Mutational analysis of a nanobody designed against Nothobranchius ribonuclease H

Target, Nothobranchius ribonuclease H (possibly a single domain): MGLAACQHCSDDAIASVPPPSPPQTLLNHNHHYYDQSVCADLPTVYVDGSAFRHGPAPGAGVGVVWVDGDRRESQCYSLGERTSQFAEVAGIVIVLRGARDRGFRKLVICTDSDYTRLSFLCHLPSWKSNGFQTANRKPVKHEALFRACDILMTALDMHVYWRKVKGHSCAPSPEKELNDPGLF

Starting nanobody: QVQLVESGGGLVQPGGSLRLSCAASGFTSKIKRMAWFRQAPGKEREGVSWLSFYDDSTTYVDSVKDRFTISRHNANNTVYLQMNMLKPEDTAIYYCAATKYFAAILTNSKDAYWGQGTQVTVSS

The site on the target comprises the loop residues Asp41, Leu42, Pro43 and Asp70, the strand residues Asp68 and Arg71, and a stretch from Arg100 to Lys106 that runs from a helix through a loop into a strand. The nanobody meets it with all three CDRs, and the starting design is the first baseline. Residues are numbered sequentially along each chain, not by an antibody scheme. All structures and outcomes here are computational predictions, not measurements.

The first mutant changes two CDR3 residues, Phe102 to Ile and Ala103 to Tyr. Phe102 lies against the target's Asp41, Leu42, Pro43, Asp68 and Phe104, and both residues hydrogen-bond to its Asp68 through their backbones. Predicted binding is much weaker. No reliable pose emerges, and the effects of losing one ring and adding another cannot be separated.

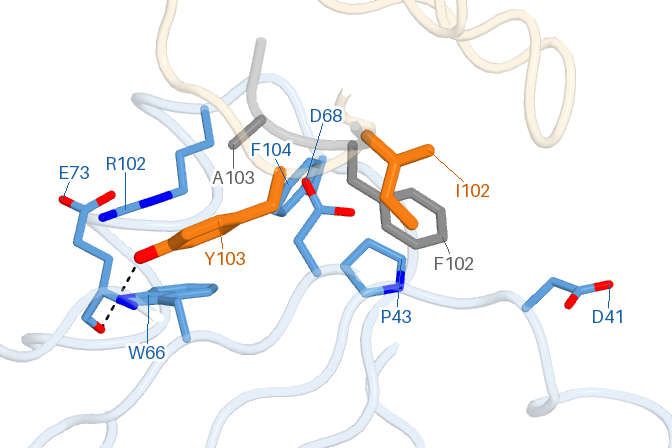
Phe102 to Ile and Ala103 to Tyr near the target's Pro43, Asp68 and Phe104, with old side chains in gray, new ones in orange and target residues in blue. Here and below, any dashes link polar atoms that lie close in one sampled model; a bond that most other predictions lack is treated as absent in the text.

Ala103 to Leu, made alone, enlarges a residue whose contact is its backbone hydrogen bond to the target's Asp68. The mutant is expected to be a weaker binder. Its placement is uncertain, but a backbone held so close to the target may leave little room for a larger side chain.

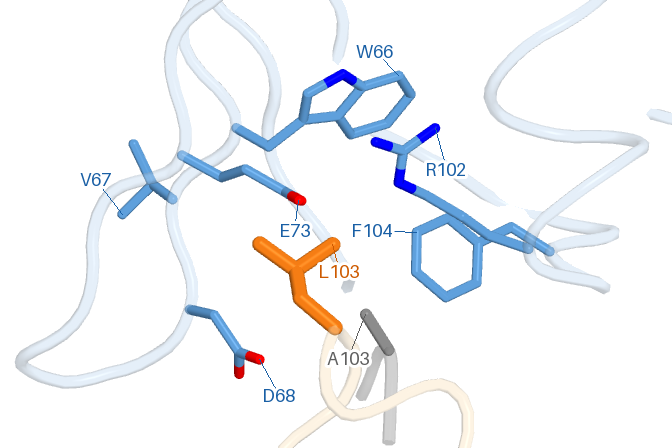
Ala103 to Leu, with the target's Trp66, Asp68, Arg102 and Phe104.

The next mutant pairs Asp55 to Asn in CDR2 with Ala103 to Gly. Asp55 hydrogen-bonds to the backbone of the target's Arg105 and rests on Lys106, while Ala103 bonds to its Asp68. The pair is predicted to be deleterious and yields no dependable pose. Asn gives up a negative charge beside two basic residues, and Gly makes the loop more flexible; either could be responsible.

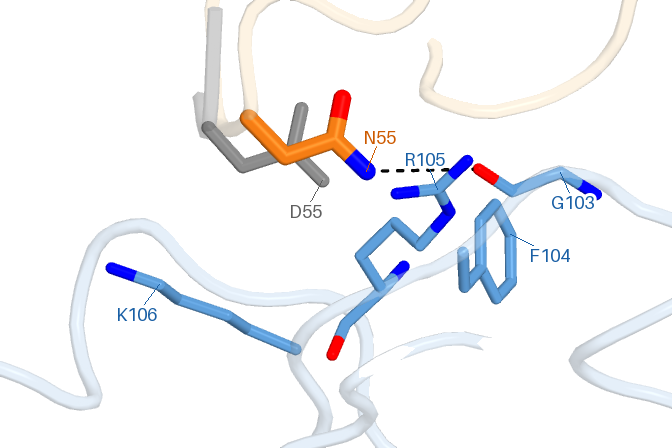
Asp55 to Asn, with the target's Arg105 and Lys106.

Phe102 to Leu replaces the ring that spans the target's Leu42, Pro43 and Phe104 with a smaller aliphatic group. This is expected to hurt. The complex cannot be modelled with confidence, though Leu plausibly covers less of this nonpolar patch than a broad, flat ring does.

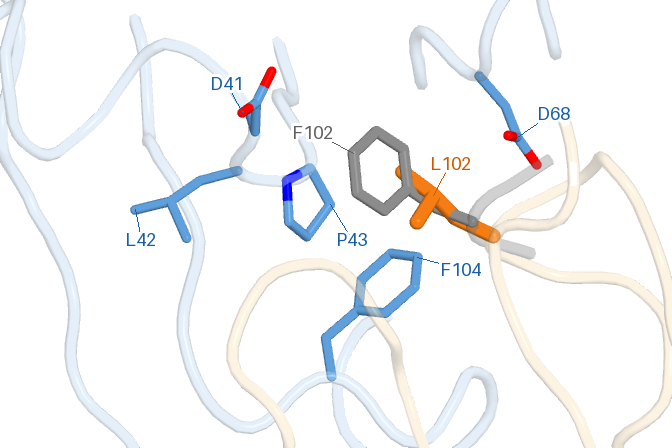
Phe102 to Leu, with the target's Leu42, Pro43, Asp68 and Phe104.

Tyr101 to Leu alters the adjacent CDR3 residue, which packs against the target's Asp68 and Arg71 and hydrogen-bonds to Asp70. The mutant is expected to be a far weaker binder, with no well-defined pose. Leu has neither a ring nor a hydroxyl, and a purely aliphatic side chain probably suits these charged neighbours poorly.

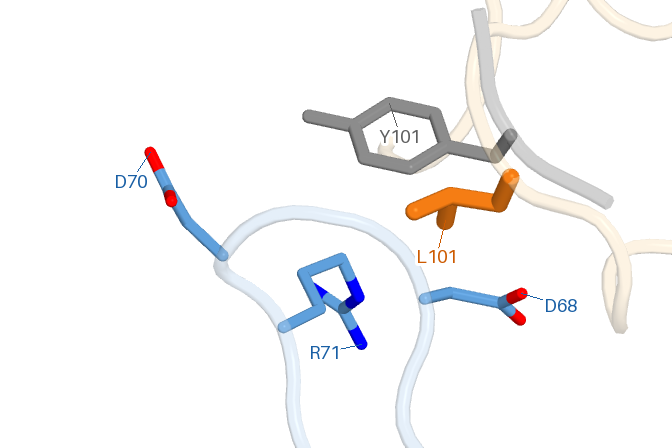
Tyr101 to Leu, with the target's Asp68, Asp70 and Arg71.

Ala104 to Arg lengthens a CDR3 residue that has no consistent contact with the target. Predicted binding is much stronger, and this mutant becomes the baseline. The new residue lies against the target's Arg102, and their backbones form a hydrogen bond. Since both side chains are positive, the gain probably comes from added packing and a better-anchored loop, not from charge.

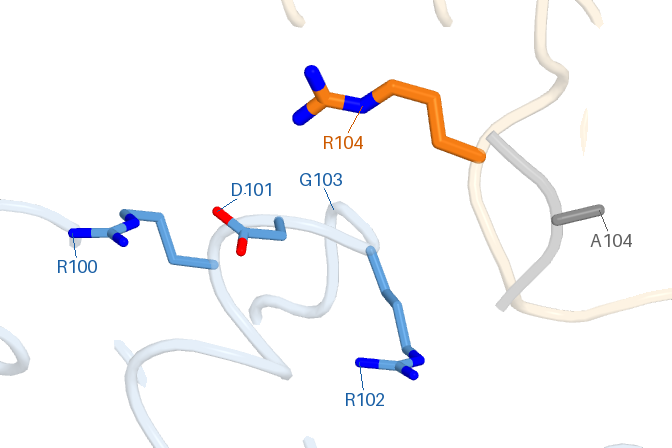
Ala104 to Arg, with the old binder laid onto the new pose and the target's Arg100 to Gly103 drawn.

On this baseline, Tyr101 to Asn puts a short amide in place of the ring that contacts the target's Asp68, Asp70 and Arg71. The mutation is predicted to be strongly deleterious. No trustworthy pose is obtained; Asn can form hydrogen bonds, but may be too short to reproduce those of Tyr.

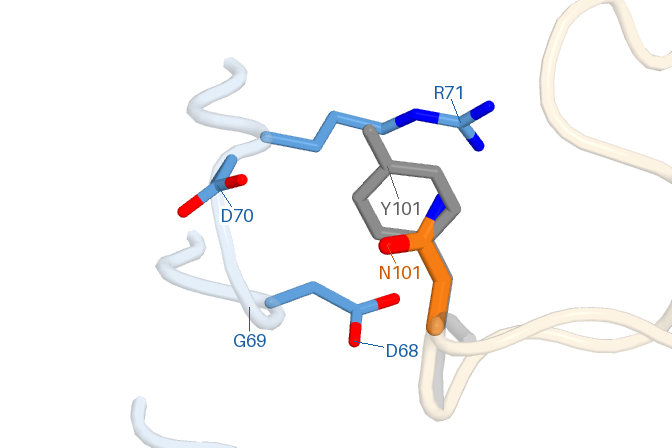
Tyr101 to Asn, with the target's Asp68, Asp70 and Arg71.

Another mutant combines Ser52 to Ala in CDR2 with Arg104 to Phe. Ser52 makes no steady contact, whereas Arg104 packs and hydrogen-bonds with the target's Arg102. It is expected to be a stronger binder, and both mutations enter the baseline. The binder's Phe104 keeps the backbone bond and spreads across the target's Asp101, Arg102, Gly103 and Phe184, while Ala52 remains out of contact. Broader packing without like-charge repulsion is a plausible explanation, but neither mutation is tested alone, so neither can take the credit.

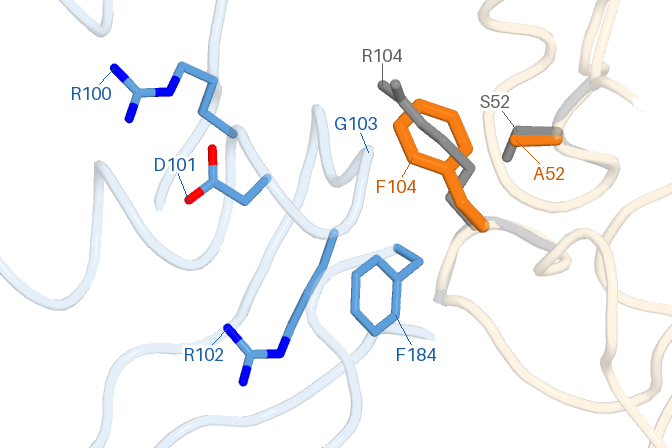
Arg104 to Phe and Ser52 to Ala, with the target's Asp101, Arg102, Gly103 and Phe184.

Tyr101 to Glu introduces an acid where the ring now packs against the target's Asp68, Asp70 and Arg71 and hydrogen-bonds to Asp70. This is expected to hurt greatly, and the pose is unresolved. Glu could in principle pair with Arg71, but it sacrifices the ring and is probably repelled by the aspartates.

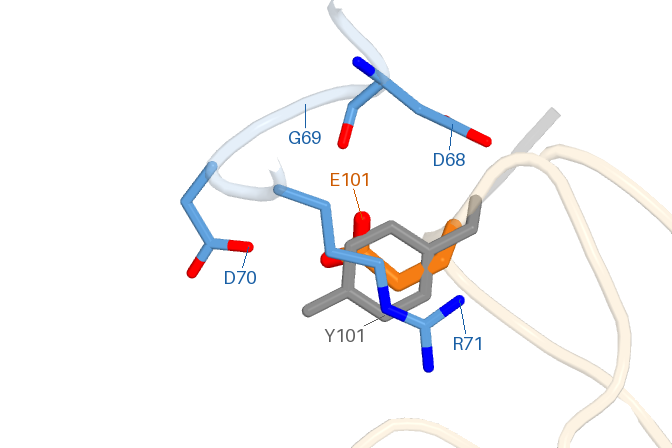
Tyr101 to Glu, laid onto the earlier design's pose, with the target's Asp68, Asp70 and Arg71.

Phe102 to Leu is next combined with Phe104 to Ala. In the baseline, the first ring covers the patch around the target's Pro43 and the second covers its Asp101 to Gly103 and Phe184. Predicted binding is weaker. Leu102 still reaches the target's Pro43, Asp68 and Phe104 but not Asp41 or Leu42, and Ala104 retains only the backbone bond to Arg102. A salt bridge from the binder's Lys32 in CDR1 to the target's Asp41 also disappears. The backbone bonds at both mutated positions survive, which points to lost side-chain contacts as the cost, although each mutation's share is unknown.

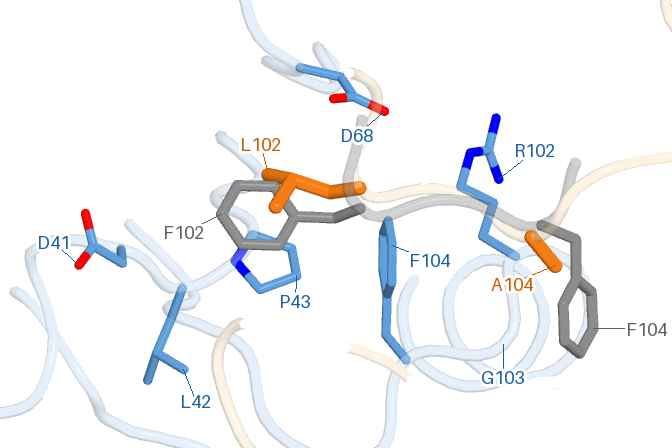
Phe102 to Leu and Phe104 to Ala, with the target's Asp41, Leu42, Pro43, Arg102 and Phe104.

Tyr101 to Gln offers a neutral, fairly long polar side chain in place of the ring at the target's Asp68, Asp70 and Arg71. The mutation is predicted to be deleterious. Gln still rests on Asp68 and Arg71 but loses all contact with Asp70. Its length and lack of charge may explain why it costs less than the other replacements so far.

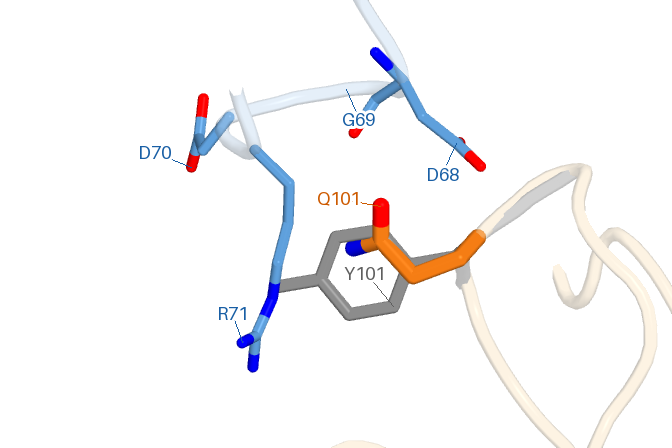
Tyr101 to Gln, with the target's Asp68, Asp70 and Arg71.

Asp111 to Tyr changes the CDR3 residue that lies against the target's Arg71 and forms a salt bridge with it. The result is expected to be a much weaker binder. Its position on the target is uncertain, but a neutral ring cannot make the salt bridge, and the added bulk may also be hard to accommodate.

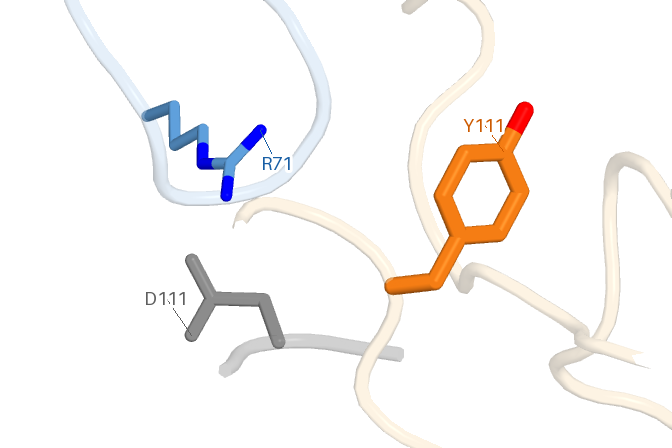
Asp111 to Tyr, laid onto the earlier design's pose, with the target's Arg71.

Tyr101 to Asn is repeated on the current baseline, where Tyr engages the target's Asp68, Asp70 and Arg71. Predicted binding is again far weaker. This time a pose is available: Asn hydrogen-bonds to the backbone of Asp68 and to Arg71, against which it also packs, but misses Asp70. These new bonds apparently do not compensate for the reach and surface of the ring.

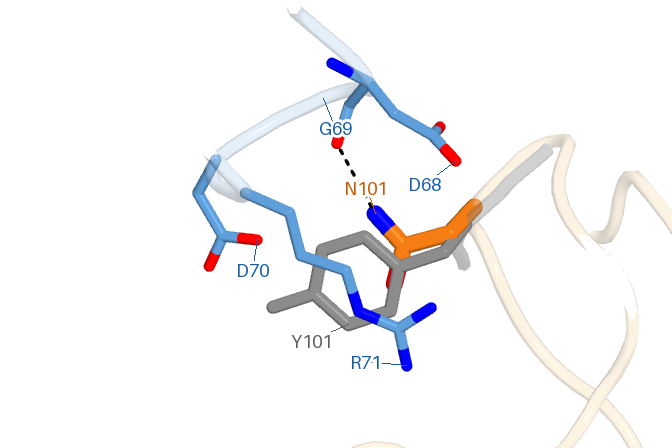
Tyr101 to Asn in the later design, with the target's Asp68, Asp70 and Arg71.

Ala103 to Met extends a residue that now sits against the target's Arg102 and Phe104 while keeping its backbone bond to Asp68. This is expected to hurt badly. Met retains those contacts, but the nanobody shifts. The binder's Arg33 in CDR1 loses its hydrogen bond to the target's Gly103 backbone, Ser57 in CDR2 leaves the target's Arg105, and the binder's Phe104 loses its backbone bond to Arg102. In keeping with the Leu result, the space seems too tight for a large side chain, which displaces contacts elsewhere.

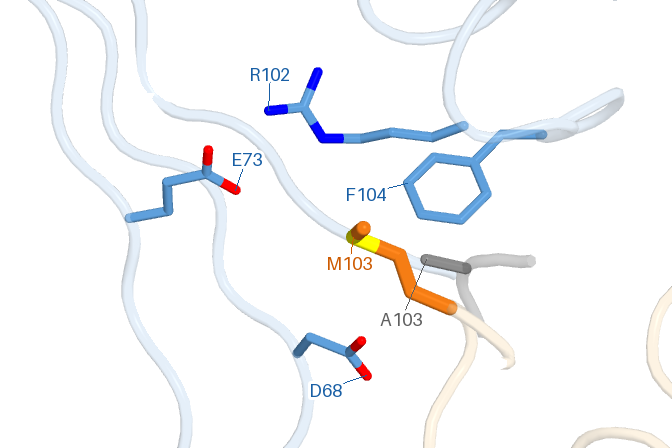
Ala103 to Met, with the target's Asp68, Glu73, Arg102 and Phe104.

Phe102 to Pro affects both the ring lying on the target's Leu42, Pro43 and Phe104 and the backbone that hydrogen-bonds to Asp68. The mutation is predicted to be highly deleterious, and no credible pose is found. Pro lacks an aromatic ring and a backbone NH, and it restricts loop shape, so it probably disturbs packing and hydrogen bonding together.

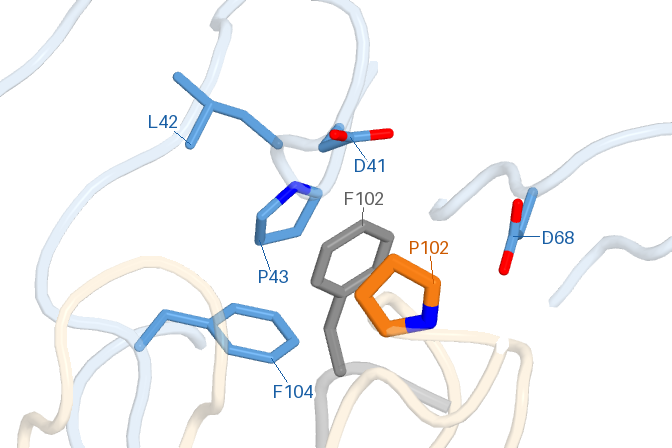
Phe102 to Pro, with the target's Leu42, Pro43, Asp68 and Phe104.

Tyr54 to Phe removes a hydroxyl from a CDR2 residue that, in this baseline, only grazes the target's Asp41 to Pro43, Gly103, Phe104 and Lys106. The mutation is expected to help, and it is kept. The ring settles onto the target's Pro43 and Phe104. Hydrogen bonds seen in the starting design also return, from the binder's Arg33 to the target's Arg102 backbone and from Asp55 to the backbone of Arg105, against which Asp55 now packs. Without the hydroxyl, the ring presumably seats better on the nonpolar patch and lets its neighbours engage.

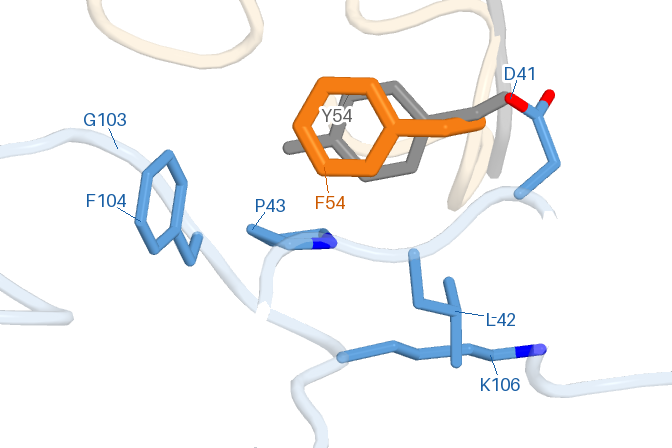
Tyr54 to Phe, with the target's Leu42, Pro43, Phe104 and Lys106.

The best design overall carries Ser52 to Ala, Tyr54 to Phe and Ala104 to Phe. Its interface is modelled with confidence, and it is expected to be a much stronger binder than the starting nanobody.

Final nanobody: QVQLVESGGGLVQPGGSLRLSCAASGFTSKIKRMAWFRQAPGKEREGVSWLAFFDDSTTYVDSVKDRFTISRHNANNTVYLQMNMLKPEDTAIYYCAATKYFAFILTNSKDAYWGQGTQVTVSS

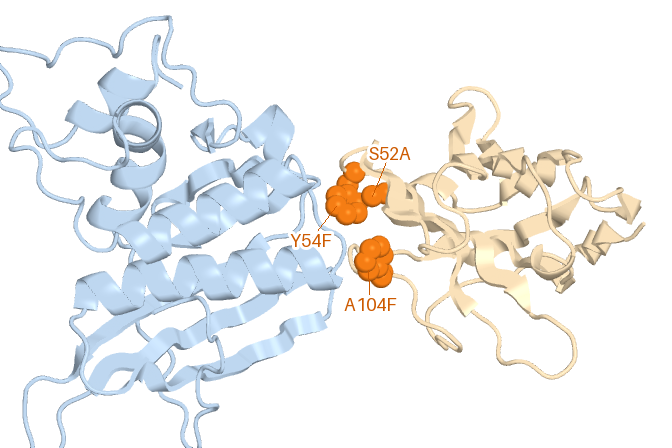
The whole final complex, with the target in pale blue, the binder in pale orange and side chains that differ from the start as orange spheres.

For this target, the predictions favor a binder whose CDR3 carries much of the interface: Tyr101 reaching across the target's Asp68, Asp70 and Arg71, Phe102 on the patch around Pro43, a small Ala103, and a large residue at position 104, such as Phe, against the target's Arg102. In CDR2 they favor Phe54 over Tyr on the target's Pro43 and Phe104. Around these rings, the preferred design pairs Asp111 with the target's Arg71 and Lys32 with its Asp41, while Arg33 and Asp55 hydrogen-bond to the target backbone between Arg102 and Lys106; of these binder residues, only Asp111 is mutated in isolation. The predictions argue against aliphatic, amide or acidic replacements for Tyr101, Leu or Pro at position 102, bulk at position 103, and trading the charge of Asp111 for a ring.